Nanobody edits against a Rhizobiaceae acyl carrier protein

The starting design is a nanobody that rests its CDR2 and CDR3 loops against a helix and nearby loops of an acyl carrier protein from Rhizobiaceae. All structures and effects described here come from computer predictions of the interface, not from measurements.

Target sequence: MTTDTLKTEIIRHIAEYSDANADDITGSSMVDDLGIHSLELAELVMELEEKYDIEIETDSVESWNSLKTVDDIVAAVRAMLTAKAM

Starting design: QVQLVESGGGVVQTGDSLMLSCTVSGHTSSSDNYGWFRQTPRKQREFVAAIMQKIGITIYGNSVKGRFTVSRDNAKNMVYLRMNSLKPEDTAVYFCAVLKNPYEEVVDEENYDYWGQGTQVTVSS

The predicted pose of the binder on its target:
Amino acid sequence: MTTDTLKTEIIRHIAEYSDANADDITGSSMVDDLGIHSLELAELVMELEEKYDIEIETDSVESWNSLKTVDDIVAAVRAMLTAKAM
Amino acid sequence: QVQLVESGGGVVQTGDSLMLSCTVSGHTSSSDNYGWFRQTPRKQREFVAAIMQKIGITIYGNSVKGRFTVSRDNAKNMVYLRMNSLKPEDTAVYFCAVLKNPYEEVVDEENYDYWGQGTQVTVSS
Repeated sequence: MTTDTLKTEIIRHIAEYSDANADDITGSSMVDDLGIHSLELAELVMELEEKYDIEIETDSVESWNSLKTVDDIVAAVRAMLTAKAM
Repeated sequence: QVQLVESGGGVVQTGDSLMLSCTVSGHTSSSDNYGWFRQTPRKQREFVAAIMQKIGITIYGNSVKGRFTVSRDNAKNMVYLRMNSLKPEDTAVYFCAVLKNPYEEVVDEENYDYWGQGTQVTVSS
């Protein structure tokens, strides 16, 4: 499958926090380059947690800064969804 | 090649805490992910916990969430599993493993490239 439905949905949500067109956002896009900084990132994460009914846990409070690319966010959400379904 | 050696297993009582250690050596990368799995003789190997090193995200199986904590010490090349409120059903051989491809799912044992030999944890009632 060449299209990732979860990734596509997450990109749509990310586009709401950025001036970038959703069609121009890729997995390698830097969250910071999209204008999503610590406050907006926290809001985005909470929105995704609510949408997917997940809790994204980290090993430290500074770990949100480690979500640098769109793929990082997608990987976090996918990991939590897979663990939840177990 | 990566070598992993678990330690810290033993016999404990229901309600006790125990910390497992995993010593990691060899050709490691900052994008490697680490997982803990457990095995009883009659069941498939069960996902316990993982840490996605690059992004610091921790993932827990439903049966251990809230009781177990996975962490990493990069300076010592160590991965830890802190197990609190242990129950008899936590009795198993615990394995530490490394997942080299950071985009593979950490809950699927098939994705892990190198495995430790395991350490036994026995929880008495």

Numbering is sequential along each chain, with no antibody scheme. In the binder's CDR2, K54 forms a salt bridge with target D72, and I55 nestles against target L67, D72 and A76. Binder I57 meets target I56, T58 and A76, binder T58 shares a backbone hydrogen bond with target E57, and binder I59 covers target A79.

In CDR3, Y103 lies against target D71, E105 leans on target R78 and hydrogen-bonds to target T82, and V107 contacts target T82 and M86. From the framework, F47 touches target M86, while N62 hydrogen-bonds to the backbone of target K84 and M86. This design is the current lead until a candidate improves on it.

Q: What does I55T/I59W, in CDR2, do?

A: Predicted affinity is much lower, and neither edit is kept. The isoleucines sit against target L67, D72, A76 and A79, but the candidate cannot be placed reliably. Threonine may offer too little nonpolar surface, or tryptophan may crowd the helix; their effects cannot be separated.

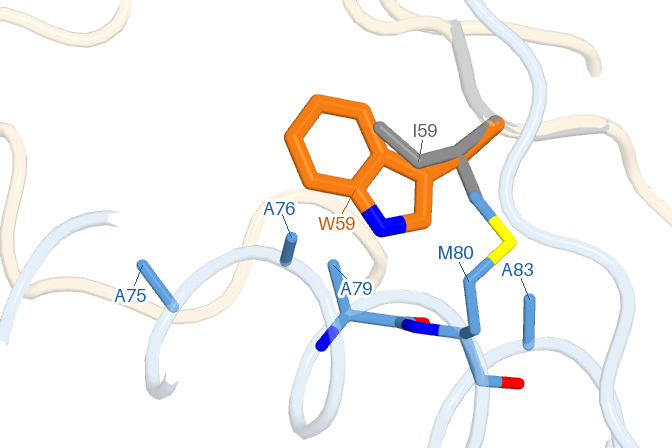
I59W is overlaid on the earlier pose, with the old side chain gray, the new one orange, and target residues including A76, A79 and M80 blue. Each close-up shows one of several predicted models, with close polar atoms joined by dashes; the description keeps to bonds found in a majority of the models.

Q: How does I55L compare with the current lead?

A: Predicted affinity is about the same, so I55 stays. Leucine keeps the contact with target D72 and trades those with L67 and A76 for a backbone hydrogen bond to target S66. The gain and losses may roughly cancel.

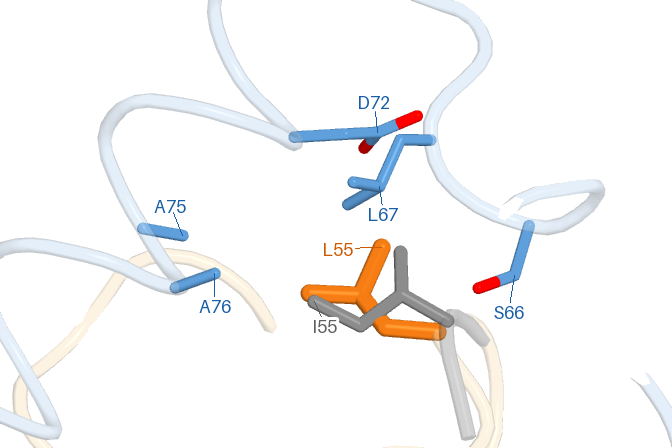
I55L is shown near target S66, L67, D72 and A76.

Q: What follows from G56V/E105K, spanning CDR2 and CDR3?

A: This candidate is expected to be a weaker binder and is set aside. Binder G56 grazes the target loop around D59, and E105 lies against target R78 and T82; the new contacts are uncertain. Valine could strain the loop, or lysine could be repelled by the arginine, but neither is tested alone.

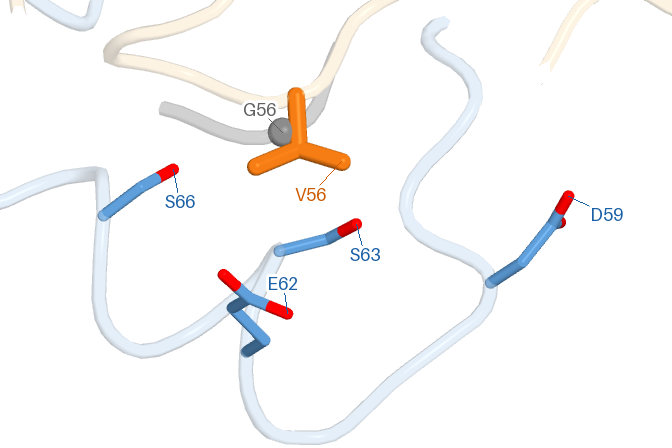
G56V appears beside target D59, E62, S63 and S66.

Q: What happens with I55M?

A: There is little change in predicted affinity, and the current lead stands. Methionine still touches target L67 and D72 but leaves A76. Backbone hydrogen bonds appear from it to target S63 and from binder K54 to target S66. The site seems to tolerate nonpolar side chains of similar size.

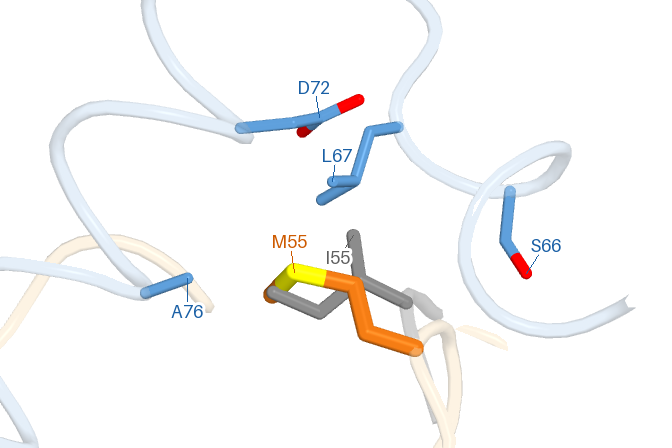
I55M is drawn with target S66, L67, D72 and A76.

Q: How does the CDR2 pair I57M/I59F fare?

A: Predicted affinity is lower, so both isoleucines remain. They contact target I56, T58, A76 and A79, whereas their replacements have no dependable placement. An aromatic ring at binder position 59 may be too bulky, although here, as with tryptophan, a second edit clouds the inference.

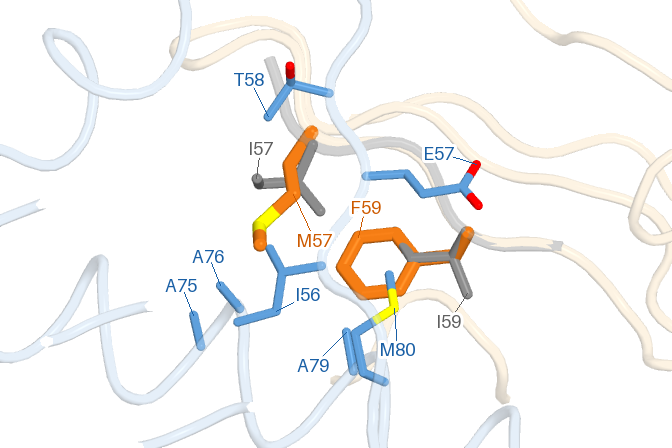
I57M/I59F is overlaid on the earlier pose near target I56, T58, A76 and A79.

Q: What is the effect of V106P in CDR3?

A: Predicted affinity is higher, and this becomes the current lead. Valine has no lasting contact, while proline rests against target A79. Binder Y60 also reaches target E57, and binder E105 gains a salt bridge with target R78. Proline restricts the backbone and may hold CDR3 in a shape that fits the helix.

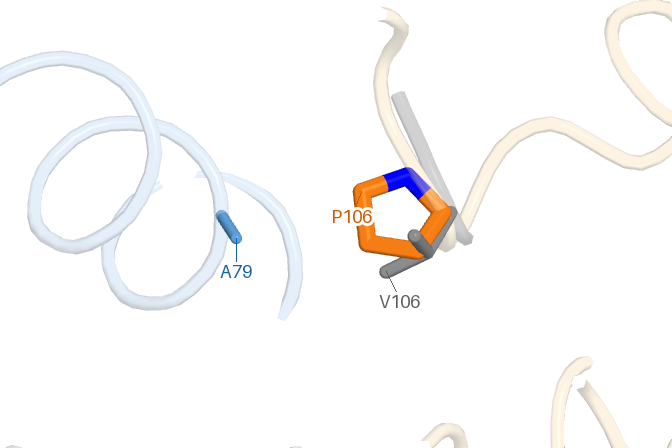
V106P is shown beside target A79.

Q: With P106 in place, what does M52Q in CDR2 do?

A: A much weaker binder is expected, so M52 stays. Methionine lies against target A75, and the glutamine candidate finds no reliable position. An alanine's methyl group offers an amide no hydrogen-bond partner, which may explain the preference for a nonpolar neighbour.

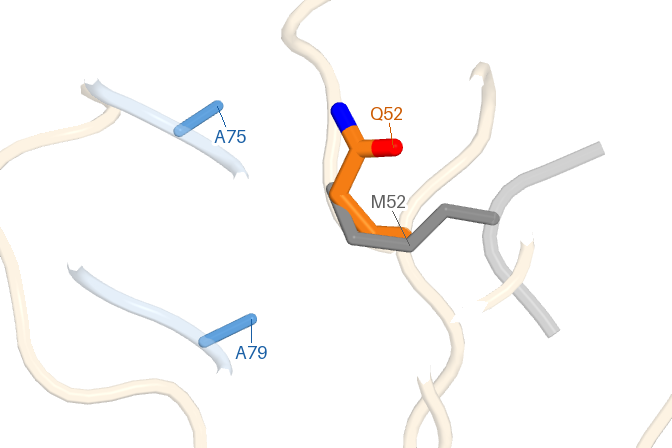
M52Q appears with target A75 and A79.

Q: How does K54G, also in CDR2, turn out?

A: It lowers predicted affinity and is dropped. In the current lead, lysine only brushes target S66 and D72. Glycine brushes S66 alone, and binder M52 loses its contact with target A75. Removing a positive charge near the aspartate, or loosening the loop, could account for the result.

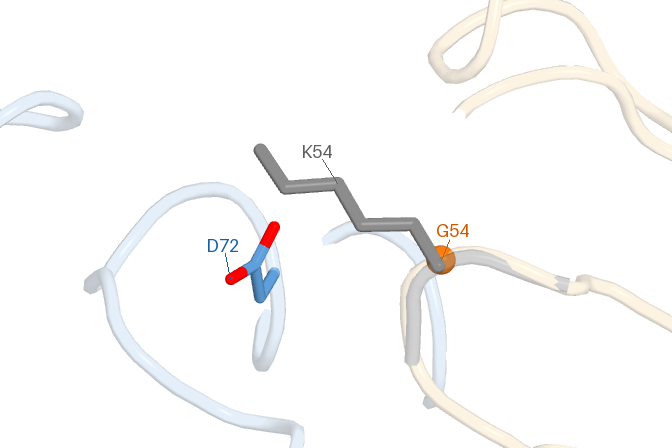
K54G is drawn beside target D72.

Q: What does E105N in CDR3 change?

A: The candidate is expected to be a stronger binder, and N105 is carried forward. Asparagine keeps the hydrogen bond to target T82 but gives up target R78, salt bridge included. Binder I51 and Y60 lose their contacts with target D59 and E57, and binder Y103 loses a hydrogen bond to target D72. These contacts do not explain the gain, though they suggest the salt bridge is dispensable.

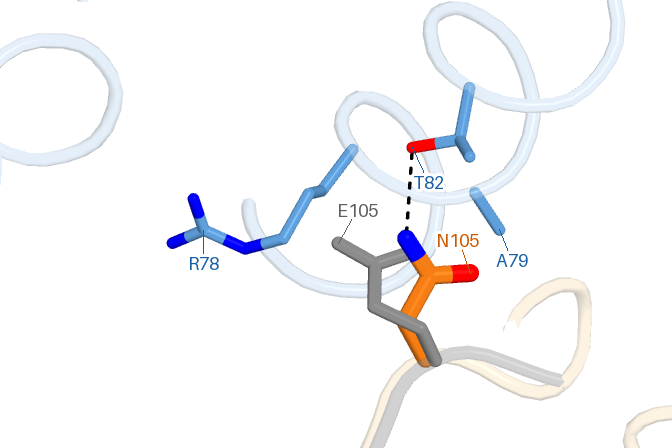
E105N is shown with target R78, A79 and T82.

Q: Where does G56L in CDR2 leave the design?

A: Predicted affinity is essentially unchanged, and glycine stays. Its backbone hydrogen bond with target D59 gives way to leucine contacts with target E62 and S66. Binder I55 gains a backbone hydrogen bond to that serine, but target E57 loses its backbone bond to binder T58 and its salt bridge to binder K65. The new contacts apparently only offset the lost ones.

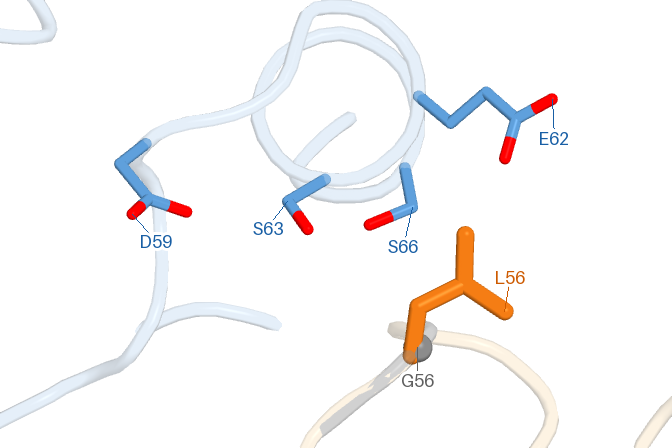
G56L appears near target D59, E62, S63 and S66.

Q: What happens with N105Y?

A: Predicted affinity is far lower, and the edit is discarded. Asparagine hydrogen-bonds to target T82, while the tyrosine candidate has no trustworthy arrangement. A large, rigid ring may not fit where asparagine and the flexible glutamate both do.

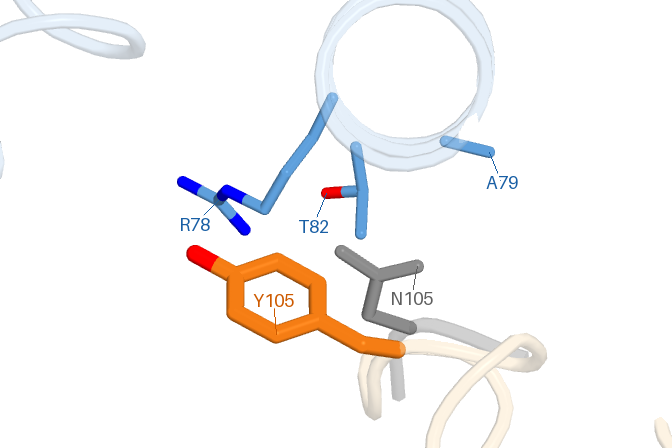
N105Y is drawn with target R78, A79 and T82.

Q: How does D32N/D108L, in CDR1 and CDR3, compare?

A: Its predicted affinity is higher, making it the current lead. Binder position 32 has no lasting target contact before or after. At 108, aspartate only skims target T82, whereas leucine settles against it. That packing may help, as may shedding negative charge against an acidic target, but neither edit can be credited alone.

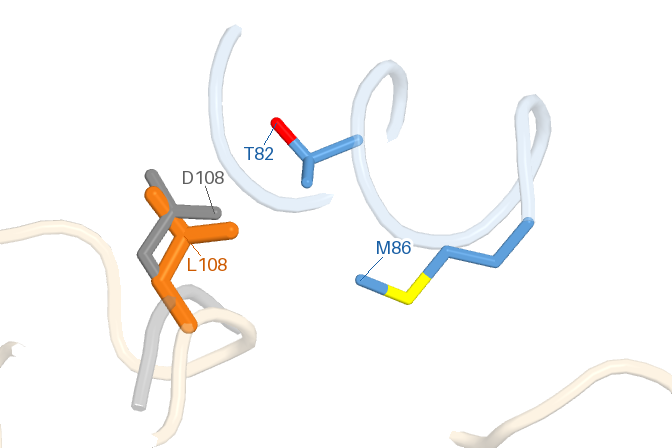
D108L is shown beside target T82 and M86.

Q: What is the effect of I57Y in CDR2?

A: This is expected to be a weaker binder, so I57 remains. Isoleucine touches target I56, and tyrosine additionally reaches target S63, L67, A76 and M80. However, the backbone hydrogen bonds from binder G56 and T58 to target D59 and E57 disappear, as does the contact of binder I59 with target M80. The ring may wedge the paired backbones apart.

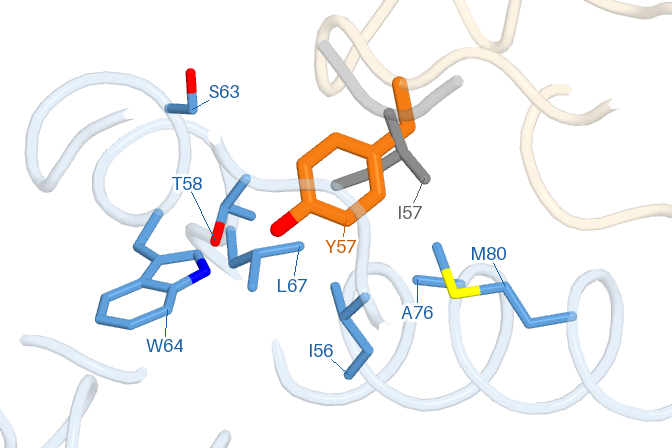
I57Y appears among target I56, S63, L67, A76 and M80.

Q: What does I55L do when made on the current lead?

A: Predicted affinity again hardly moves, and I55 is retained. Leucine holds on to target L67 and D72 but not A76, and binder I59 slips off target A79. Similar size and nonpolar character probably make it an adequate substitute.

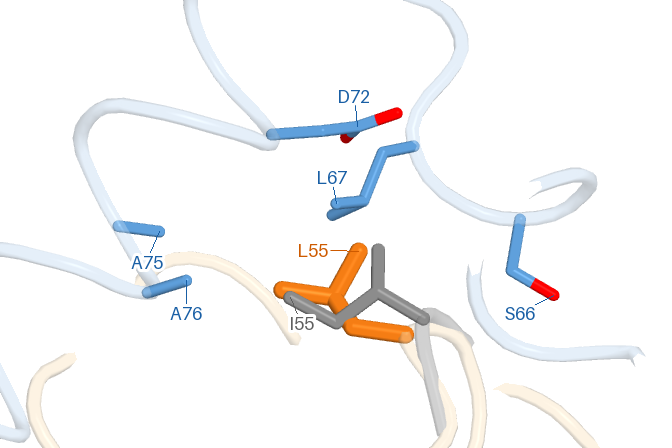
I55L is drawn near target L67, D72, A75 and A76.

Q: How does I57R fare?

A: Predicted affinity is much lower, and the candidate is set aside. The nanobody adopts a different pose. Instead of nonpolar contact with target I56, arginine hydrogen-bonds to its backbone and to target T58, touches target M46 and forms a salt bridge with target E49. A long, charged side chain probably suits the original site poorly.

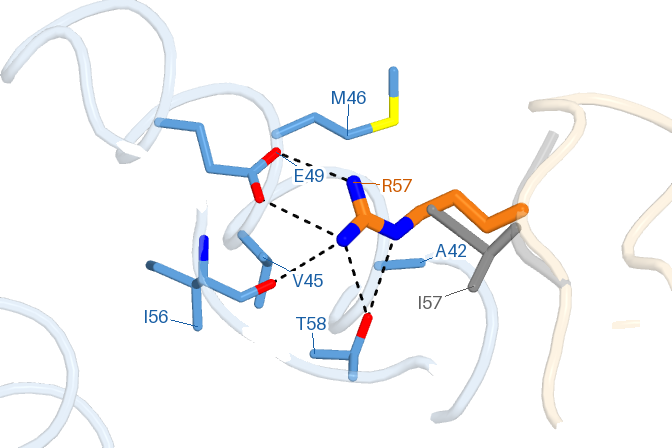
I57R is shown near target M46, E49, I56 and T58, with the old binder overlaid on the new pose.

Q: What follows from I51T/N105G, in CDR2 and CDR3?

A: The pair is expected to give a far weaker binder and is not kept. Binder I51 rests against target D59, which threonine scarcely reaches. Glycine loses asparagine's hydrogen bond and packing with target T82. Binder N62 also loses its bond to the target K84 backbone, and binder V107 leaves target A79. Both edits remove contact, so either could be responsible.

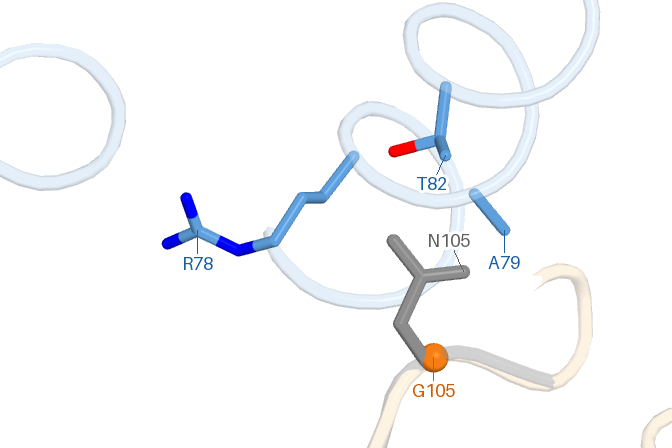
N105G appears with target R78, A79 and T82.

Q: What does N105W do?

A: It brings a much lower predicted affinity, so N105 stays. The amide that bonds to target T82 is gone, and the complex cannot be modelled with confidence. Together with the tyrosine result, this suggests that bulky aromatics fit poorly here.

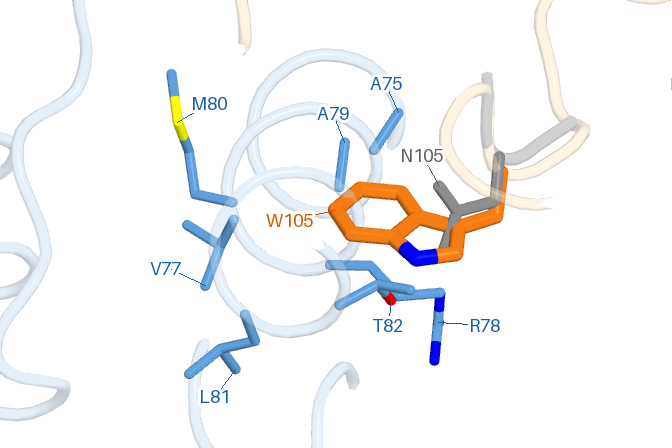
N105W is overlaid on the earlier pose near target R78, A79 and T82.

Q: How does Y103R in CDR3 turn out?

A: Predicted affinity is lower, and tyrosine is kept. Y103 lies against target D71 and D72 and hydrogen-bonds to the latter. Arginine instead contacts target H37, pairs backbones with target S38 and forms a salt bridge with target E40. Meanwhile, binder I55 leaves target L67 and A76, and binder I59 leaves target A79. The new polar contacts seem not to repay the lost packing.

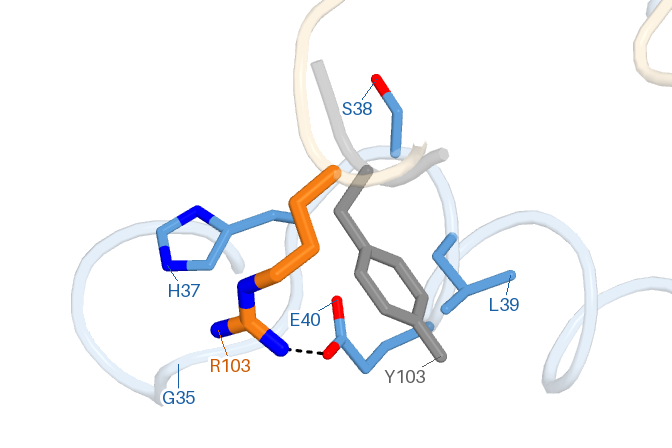
Y103R is shown near target H37, S38 and E40, with the old binder overlaid on the new pose.

The best design overall carries D32N/E105N/V106P/D108L. Its predicted affinity is much higher than that of the start, and its interface is modelled with confidence.

Final design: QVQLVESGGGVVQTGDSLMLSCTVSGHTSSSNNYGWFRQTPRKQREFVAAIMQKIGITIYGNSVKGRFTVSRDNAKNMVYLRMNSLKPEDTAVYFCAVLKNPYENPVLEENYDYWGQGTQVTVSS

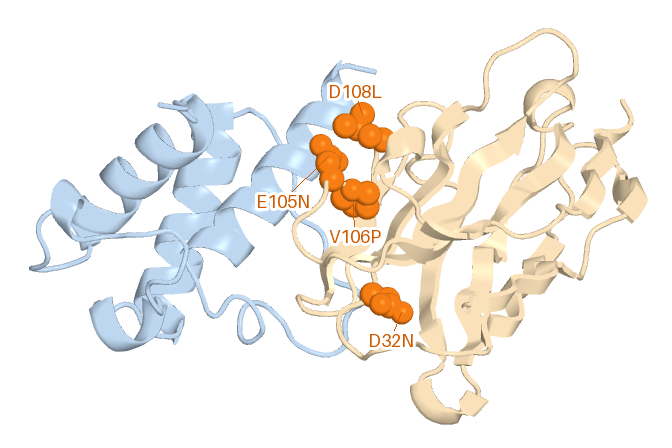
The final complex is shown with the target pale blue, the binder pale orange and the side chains that differ from the start as orange spheres.

Against this target, the predictions favor medium-sized nonpolar side chains in CDR2: M52 against target A75, I55 against target L67 and A76, I57 against target I56, and I59 against target A79 and M80. Leucine or methionine serves about equally well at 55. Around this core, binder G56 and T58 pair backbones with target D59 and E57, binder K54 and Y103 engage target D72, and framework K65 forms salt bridges with target E55 and E57.

Along the helix, they favor a compact hydrogen-bonding asparagine at binder position 105, facing target T82, and proline at 106, facing target A79. Binder V107 and L108 extend the nonpolar cover, although L108 is tested only alongside N32.

They disfavor glutamine at binder position 52, glycine at 54, tyrosine or arginine at 57, arginine at 103 and large aromatics at 105. Aromatics at 59 are suspect, but appear only in paired edits. Overall, the predictions favor preserving the close nonpolar fit and backbone pairing over adding contacts that disturb them.